# Nanobody mutations against C-type isolectin Sp-CL4-like

The target is C-type isolectin Sp-CL4-like from Nerophis lumbriciformis.

Target sequence: MPSAVTTILLMGALMVAPAYSWTHEEVAAFCANIELHSCDAGEYRLNGDSCVKFLPSQMTFQEAQEGCQLVDGAVVELASLDEHKKLVCIAFAAVPFRFHYWMGAKRGPDAFEWIRRGKPLKTIPWREGQPDNFNGNEDCVWINSGSWGPVNDGPCSEFSSVACQIPKS

Starting nanobody, numbered sequentially along the chain: EVQLVESGGGLVQPGGSLRLSCAASGYTVSDHDNGWYRQAPGKGREFVAAIYWDGDTGYADSVKGRFTISRDNSKNTVYLQMNSLRAEDTAVYYCAADLDDDHSRSYWGQGTQVTVSS

In silico complex, binder last:
Amino acid sequence: MPSAVTTILLMGALMVAPAYSWTHEEVAAFCANIELHSCDAGEYRLNGDSCVKFLPSQMTFQEAQEGCQLVDGAVVELASLDEHKKLVCIAFAAVPFRFHYWMGAKRGPDAFEWIRRGKPLKTIPWREGQPDNFNGNEDCVWINSGSWGPVNDGPCSEFSSVACQIPKS
Amino acid sequence: EVQLVESGGGLVQPGGSLRLSCAASGYTVSDHDNGWYRQAPGKGREFVAAIYWDGDTGYADSVKGRFTISRDNSKNTVYLQMNSLRAEDTAVYYCAADLDDDHSRSYWGQGTQVTVSS
């Protein structure tokens, strides 16, 4: 089922173009087989130890850290691809749009690192060509909502959606 | 160079209507995701509405049924039709675009003020 854009990219790229964004139907189909479990109101289970809540406002990374502290959490960190896939579907259920949201990671000396866990960010794929530190000021990490998979570096001062990871027993 | 220029804001009575326009240059609006956000004093930028490259739309719960996002590809312009306005809709409204380019960022306009008061 080629579109004009897909046909052009396939001819130029010899069969494959990166899928930078999913349609609403593609996200719905991806998520149809992923069961989400509620925690407290407005929160969804991420793993055995935590739940996720999306905050209502777009925020800079610093604002996101502060906002998550107010709900006794921190900006989300992902330990596995399975957690990433679940978070995609939590975002789809929790927000009415496909937009960027922050990861709880920042540029370290050798690689981007999860802030709380102190581990290199390597279990989640980077978007092709990333990180590129565009303009030398991209020390933060987010997931582009239109691509739902790869991470990207971006300016910590930009506005993005906020997923707070809240410890739960 | 990407530019987004909002217009159409103003003072309106509760229950009234306004239509906001976002004239885009430097990219084609139908190839990318575009949206409207708003910021009231003392609050963060709140999502209002989005229209995606594939034509799908999304709305914040607080505006569903009252606001409609649309685009006119021949004018490279995104619109927000706001009906049944309420005092809580008072804010600066920002047009935004997600170009998903190598810059890894969203682009924002300068904003247009909407004030709903009796």

All structures and binding effects here are computed predictions, with no experimental measurement behind them.

## Ala50Tyr/Asp100Glu/Asp102Glu

The starting nanobody is the first template. Its Ala50, in CDR2, grazes target Phe97. In CDR3, Asp100 forms a salt bridge and a backbone hydrogen bond with target Arg127 and packs against target Tyr20, while Asp102 brushes target Gln130, Asp132 and Phe134.

This variant is expected to be a much weaker binder, and no reliable pose emerges. All three side chains grow, so crowding is plausible, but the cause cannot be assigned.

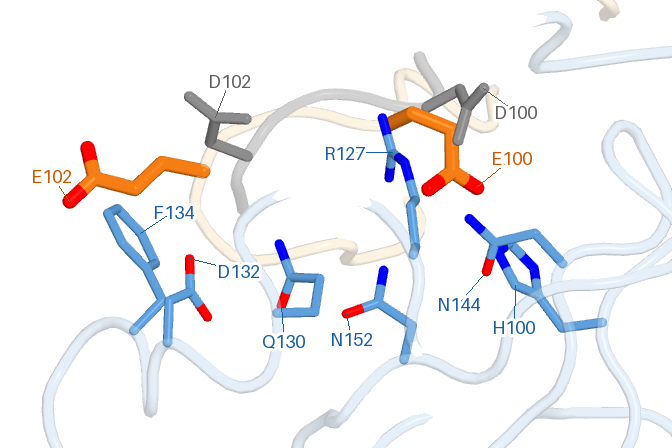
Asp100Glu and Asp102Glu overlaid on the template's pose, with old side chains gray, new ones orange and target residues, including Arg127 and Phe134, blue. In every panel, a dashed line is a polar contact in that particular model; the text follows the consensus of the predictions, so the two can differ.

## Asp54Leu/Asp98Glu

Binder Asp54, in CDR2, rests against target Thr23, and binder Asp98, in CDR3, against target Phe99.

The modelled interaction gets weaker. Both replacements keep those contacts, and binder Asp102 gains a backbone hydrogen bond to target Gln130. However, binder Ser104 loses its bond to Gln130 and binder Tyr37 leaves target Phe99. The longer glutamate may disturb CDR3, though the leucine could also be responsible.

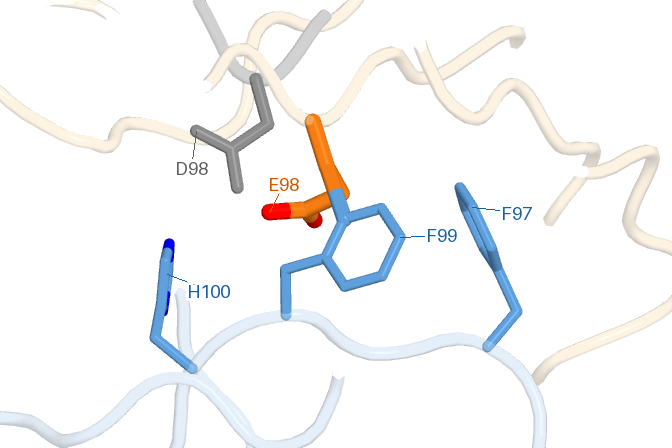
Asp98Glu with target Phe97, Phe99 and His100.

## His32Tyr/Ser106Arg

Binder His32, in CDR1, has no stable partner on the target. Ser106, in CDR3, hydrogen bonds to target His100.

The variant scores above the template and replaces it. Tyr32 still makes no steady contact, but Arg106 hydrogen bonds to target Gln58 and the backbone of Phe159, and packs against Glu158. The pose shifts: binder His103 gains a hydrogen bond to target Asp132, while binder Tyr37 and Tyr52 lose aromatic contacts. Arginine's reach and positive charge beside a glutamate are the likelier explanation, although neither mutation is tested alone.

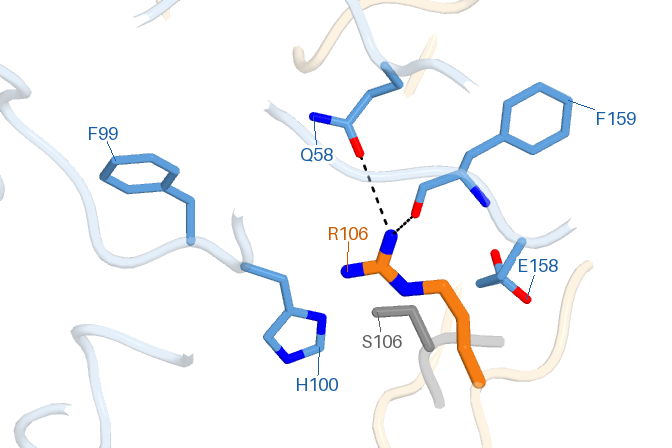
Ser106Arg with target Gln58, His100, Glu158 and Phe159.

## His103Ile/Ser104Tyr

In CDR3, His103 hydrogen bonds to target Asp132 and lies against Phe134. Its neighbor Ser104 touches and hydrogen bonds to target Asn152.

Together these mutations are predicted to weaken binding. Ile103 keeps the Phe134 contact but cannot make the bond to Asp132. Tyr104 hydrogen bonds to target His100 and packs against it, Trp142 and Asn152. The added packing may not repay the lost polar bonds, or the ring may be too bulky here.

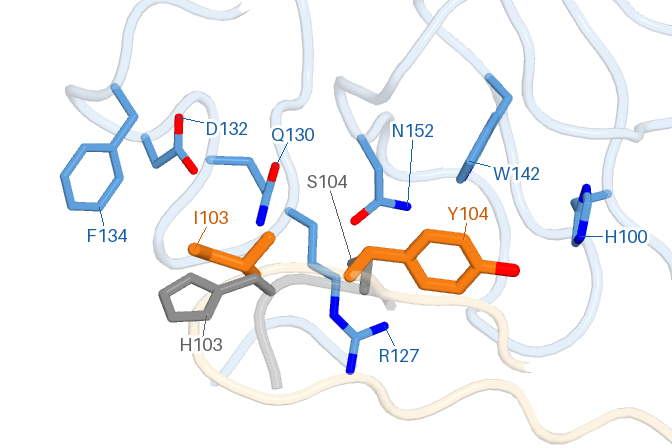
His103Ile and Ser104Tyr with target His100, Asp132, Phe134, Trp142 and Asn152.

## Asp98Val

Binder Asp98 now makes only glancing contact with target His100.

With this single mutation, the variant scores far below the template and has no dependable pose. So light a contact does not explain the loss. The aspartate may help shape CDR3 in a way that branched, nonpolar valine cannot.

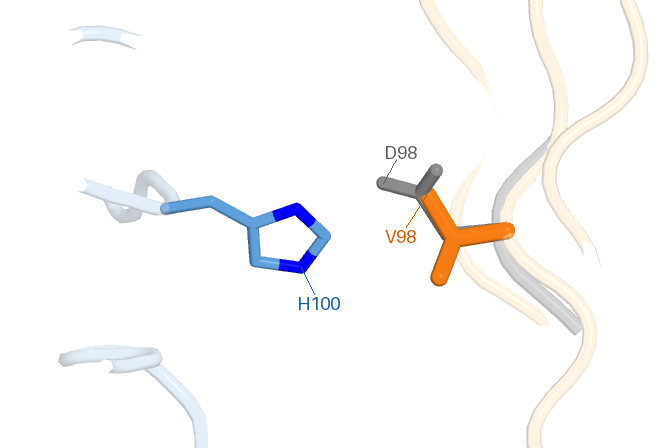
Asp98Val overlaid on the template's pose beside target His100.

## Asp54Ile/Gly58Ser

In the current pose, binder Asp54 forms a salt bridge with target Arg98. Gly58, also in CDR2, just reaches target Pro96 and Phe97.

Binding is predicted to weaken sharply, and the placement of the nanobody becomes uncertain. Isoleucine removes a charged, hydrogen-bonding group, while serine adds a side chain where there was none. Either could be costly.

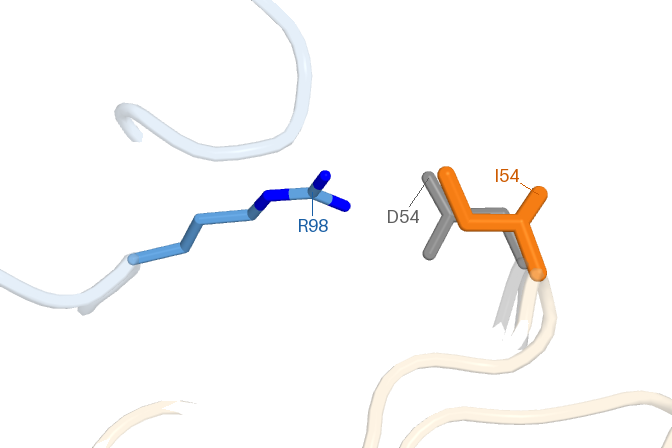
Asp54Ile overlaid on the template's pose beside target Arg98.

## Tyr52Phe/Arg106Thr

Binder Tyr52, in CDR2, packs against target Arg98 and hydrogen bonds to its backbone. Binder Arg106 engages target Gln58, Glu158 and Phe159.

A much weaker binder is expected, with no trustworthy pose. Threonine is too short to span arginine's partners, which may matter more than the loss of the tyrosine hydroxyl, but this variant cannot separate the two.

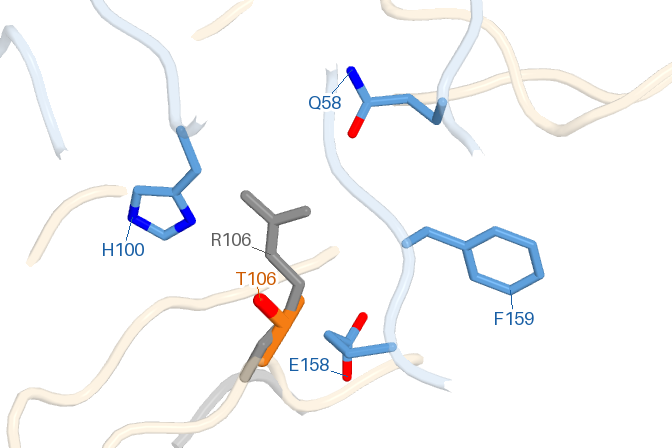
Arg106Thr overlaid on the template's pose with target Gln58, Glu158 and Phe159.

## Asp56Glu/Arg106Tyr

Binder Asp56, in CDR2, makes another salt bridge to target Arg98. Binder Arg106 again starts with its contacts to target Gln58, Glu158 and Phe159.

The modelled interaction becomes far weaker and settles on no reliable arrangement. Glutamate preserves the charge at 56, whereas tyrosine replaces a flexible cation with a neutral ring. Suspicion again falls on losing the arginine, though the longer acid may contribute.

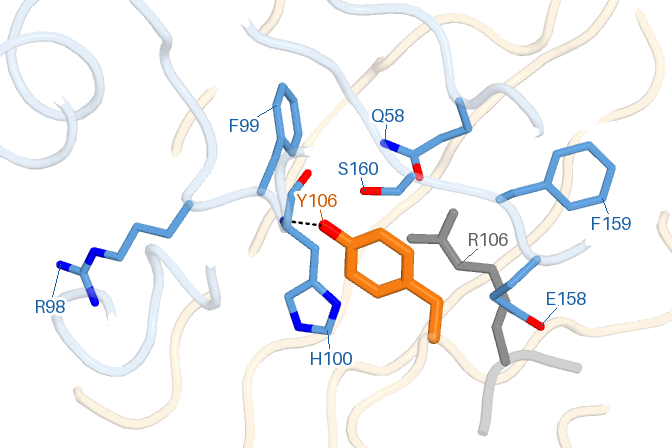
Arg106Tyr with target Gln58, His100, Glu158 and Phe159.

## Asp56Phe

This mutation alone removes the salt bridge between binder Asp56 and target Arg98.

It is predicted to strengthen binding, and the variant becomes the template. Phe56 packs against target His24 in a shifted pose. Binder Tyr52 gains contacts with target His24 and Phe97, and binder Trp53 with target Ser21. Binder Asp54 also loses its salt bridge, and binder Trp108 leaves target Phe159. Aromatic packing seems worth more here than the ion pairs, perhaps because water competes for charged groups.

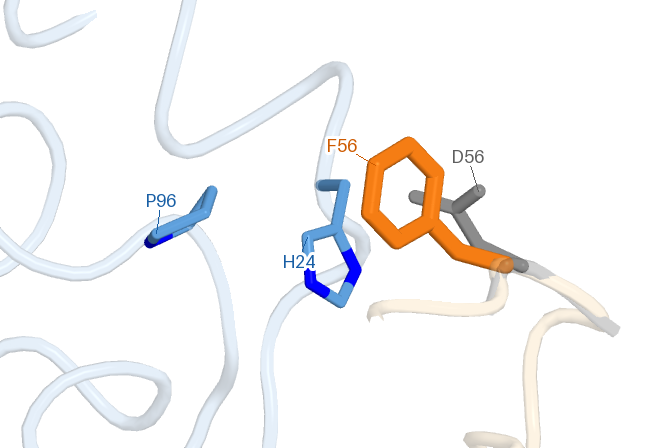
Asp56Phe with target His24 and Pro96, the earlier binder overlaid on the new pose.

## Tyr52Phe/Ser104Gly

Binder Tyr52 now touches target His24, Phe97 and Arg98, still hydrogen bonding to the Arg98 backbone. Binder Ser104 contacts and hydrogen bonds to target Asn152.

The result is expected to be a stronger binder, so both mutations are carried forward. Phe52 sits among target His24, Phe97 and Phe99, and the Gly104 backbone hydrogen bonds to target Trp142 and Asn144. Binder His103 packs against target Asp132, and binder Trp108 regains target Phe159. Phenylalanine plausibly suits its aromatic surroundings, while glycine may let the loop approach more closely. This also points to Arg106Thr as the trouble in the earlier pairing with Tyr52Phe.

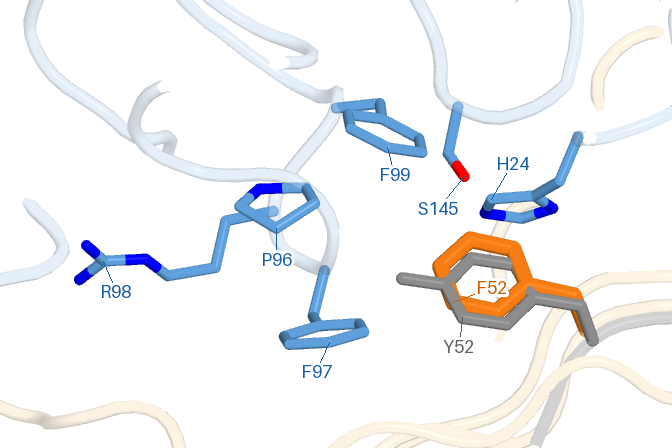
Tyr52Phe with target His24, Phe97, Arg98 and Phe99.

## Asp33Pro/Asp101His/Asp102Lys

Binder Asp33, in CDR1, hydrogen bonds to target Ser145 and the Gly146 backbone. In CDR3, Asp101 skims target Arg127 and Asp102 has no lasting contact.

The modelled interaction gets stronger, making this the new template. Pro33 packs against target Ser145 and Gly146, His101 hydrogen bonds to target Arg127, and Lys102 lightly touches target Gln130 and Asp132. Binder Arg105 gains a salt bridge to target Glu138, and binder Asp98 and Asp100 gain packing, though binder His103 loses some. Removing three negative charges may ease repulsion within the binder and near the target's acids, but individual contributions are unresolved.

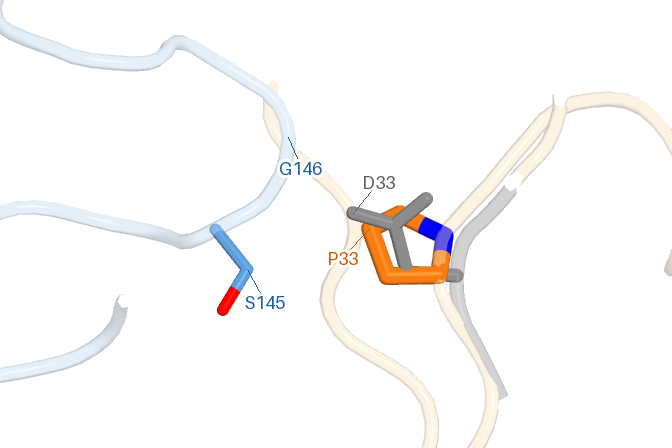
Asp33Pro with target Ser145 and Gly146.

## Asp98Asn/Leu99Gly

Binder Asp98 now packs against target His100 and Ser145 and hydrogen bonds to the latter. The backbone of binder Leu99 hydrogen bonds to target Asn144.

This variant scores below the template. Asn98 only grazes target His100, and Gly99 only grazes target Asn144. The binder's Asp100 loses its salt bridge, and its Gly104 trades a bond to target Trp142 for one to Asn152. CDR3 appears to rearrange, perhaps through the lost charge or glycine's added flexibility.

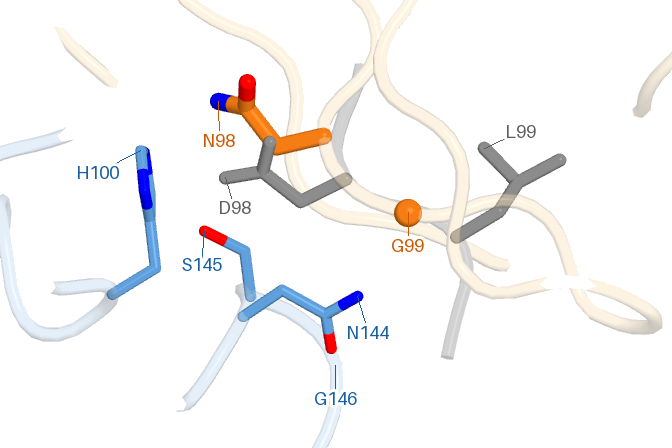
Asp98Asn and Leu99Gly with target His100, Asn144 and Ser145.

## Thr57Trp/Asp100Asn

Binder Thr57, in CDR2, has no steady target contact. Binder Asp100 pairs with target Arg127 and lies against Gly146 and Ser147.

Predicted binding is essentially unchanged, and the template is kept. Trp57 barely reaches target Phe97. Asn100 hydrogen bonds to target Ser21 and the Ser145 backbone, bonds through its own backbone to Arg127, and packs against Asn144. These contacts may offset the loss of the salt bridge, of binder His101's bond to Arg127 and of binder Pro33's contact with target Gly146.

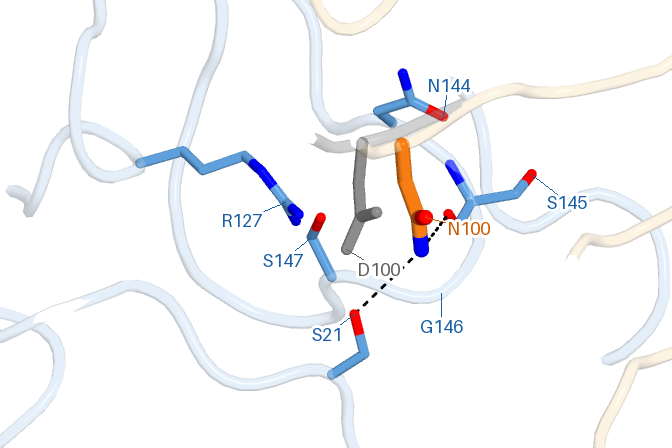
Asp100Asn with target Ser21, Arg127, Asn144 and Ser145.

## Gly104Ser

Binder Gly104 hydrogen bonds through its backbone to target Trp142. This mutation restores the original serine.

The change is predicted to weaken binding. Ser104 hydrogen bonds to target Trp142 and packs against it and Asn152, yet binder Pro33 loses target Ser145 and Gly146, and binder Asp98 loses its bond to Ser145. Even a small side chain seems to displace neighboring contacts, supporting glycine's own contribution.

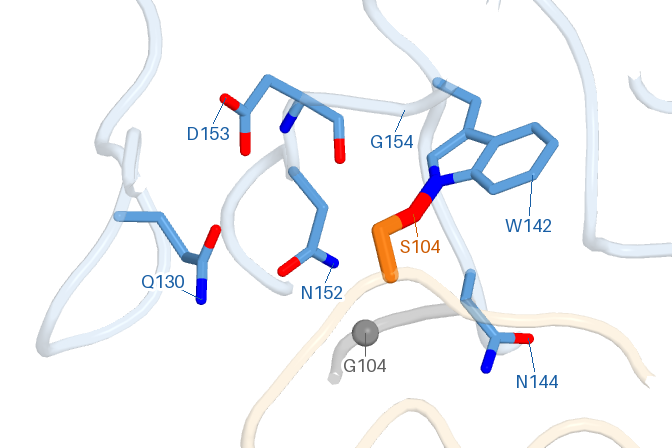
Gly104Ser with target Trp142, Asn144 and Asn152.

## Phe56Asn/Gly58Tyr

Binder Phe56 packs against target His24 and Phe97, while binder Gly58 only brushes that phenylalanine.

The variant is expected to be a far weaker binder. Asn56 makes only faint contact with target His24 and Glu25. Tyr58 packs against target Phe97 and binder Arg106 gains a bond to target His100, but binder Phe52 leaves target His24 and binder Pro33 loses its packing. A ring at 58 apparently cannot replace the one at 56, and may itself crowd the site.

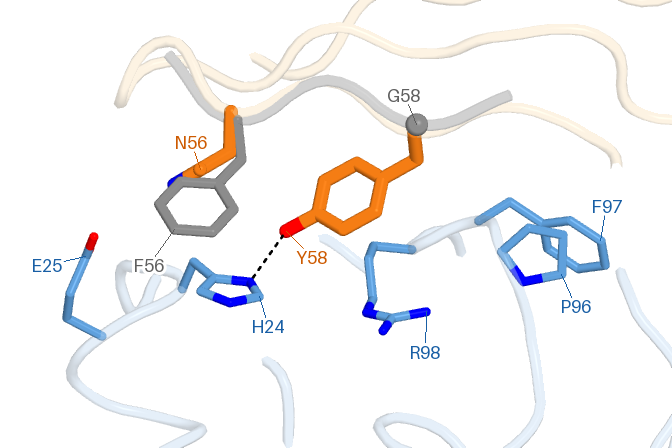
Phe56Asn and Gly58Tyr with target His24, Glu25 and Phe97.

## What the target wants from a binder

The best design carries His32Tyr/Asp33Pro/Tyr52Phe/Asp56Phe/Asp101His/Asp102Lys/Ser104Gly/Ser106Arg. It scores far above the starting nanobody, and its interface is predicted with confidence.

Final sequence: EVQLVESGGGLVQPGGSLRLSCAASGYTVSDYPNGWYRQAPGKGREFVAAIFWDGFTGYADSVKGRFTISRDNSKNTVYLQMNSLRAEDTAVYYCAADLDHKHGRRYWGQGTQVTVSS

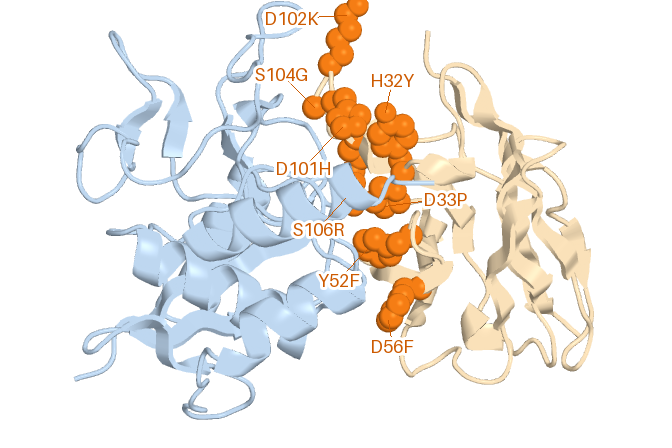
The final complex, with the target pale blue, the binder pale orange and side chains that differ from the start as orange spheres.

The predictions favor aromatic rings at binder positions 52 and 56, against target His24 and Phe97, and a long, positive arginine at 106, reaching target Gln58, Glu158 and Phe159. Binder framework residues Tyr37, Arg45, Phe47 and Trp108 support these two patches. In CDR3, the predictions favor aspartate at 98, beside target His100 and Ser145, and glycine at 104, against target Trp142. Binder position 100 appears to accept aspartate or asparagine near target Arg127. Pro33, His101 and Lys102 are favored as a group.

The clearest things to avoid are valine at binder position 98 and serine at 104, each predicted to weaken binding on its own. Evidence from combined mutations also argues, less firmly, against replacing binder Arg106 or Phe56, putting a hydrophobic residue at 54 or adding a side chain at 58.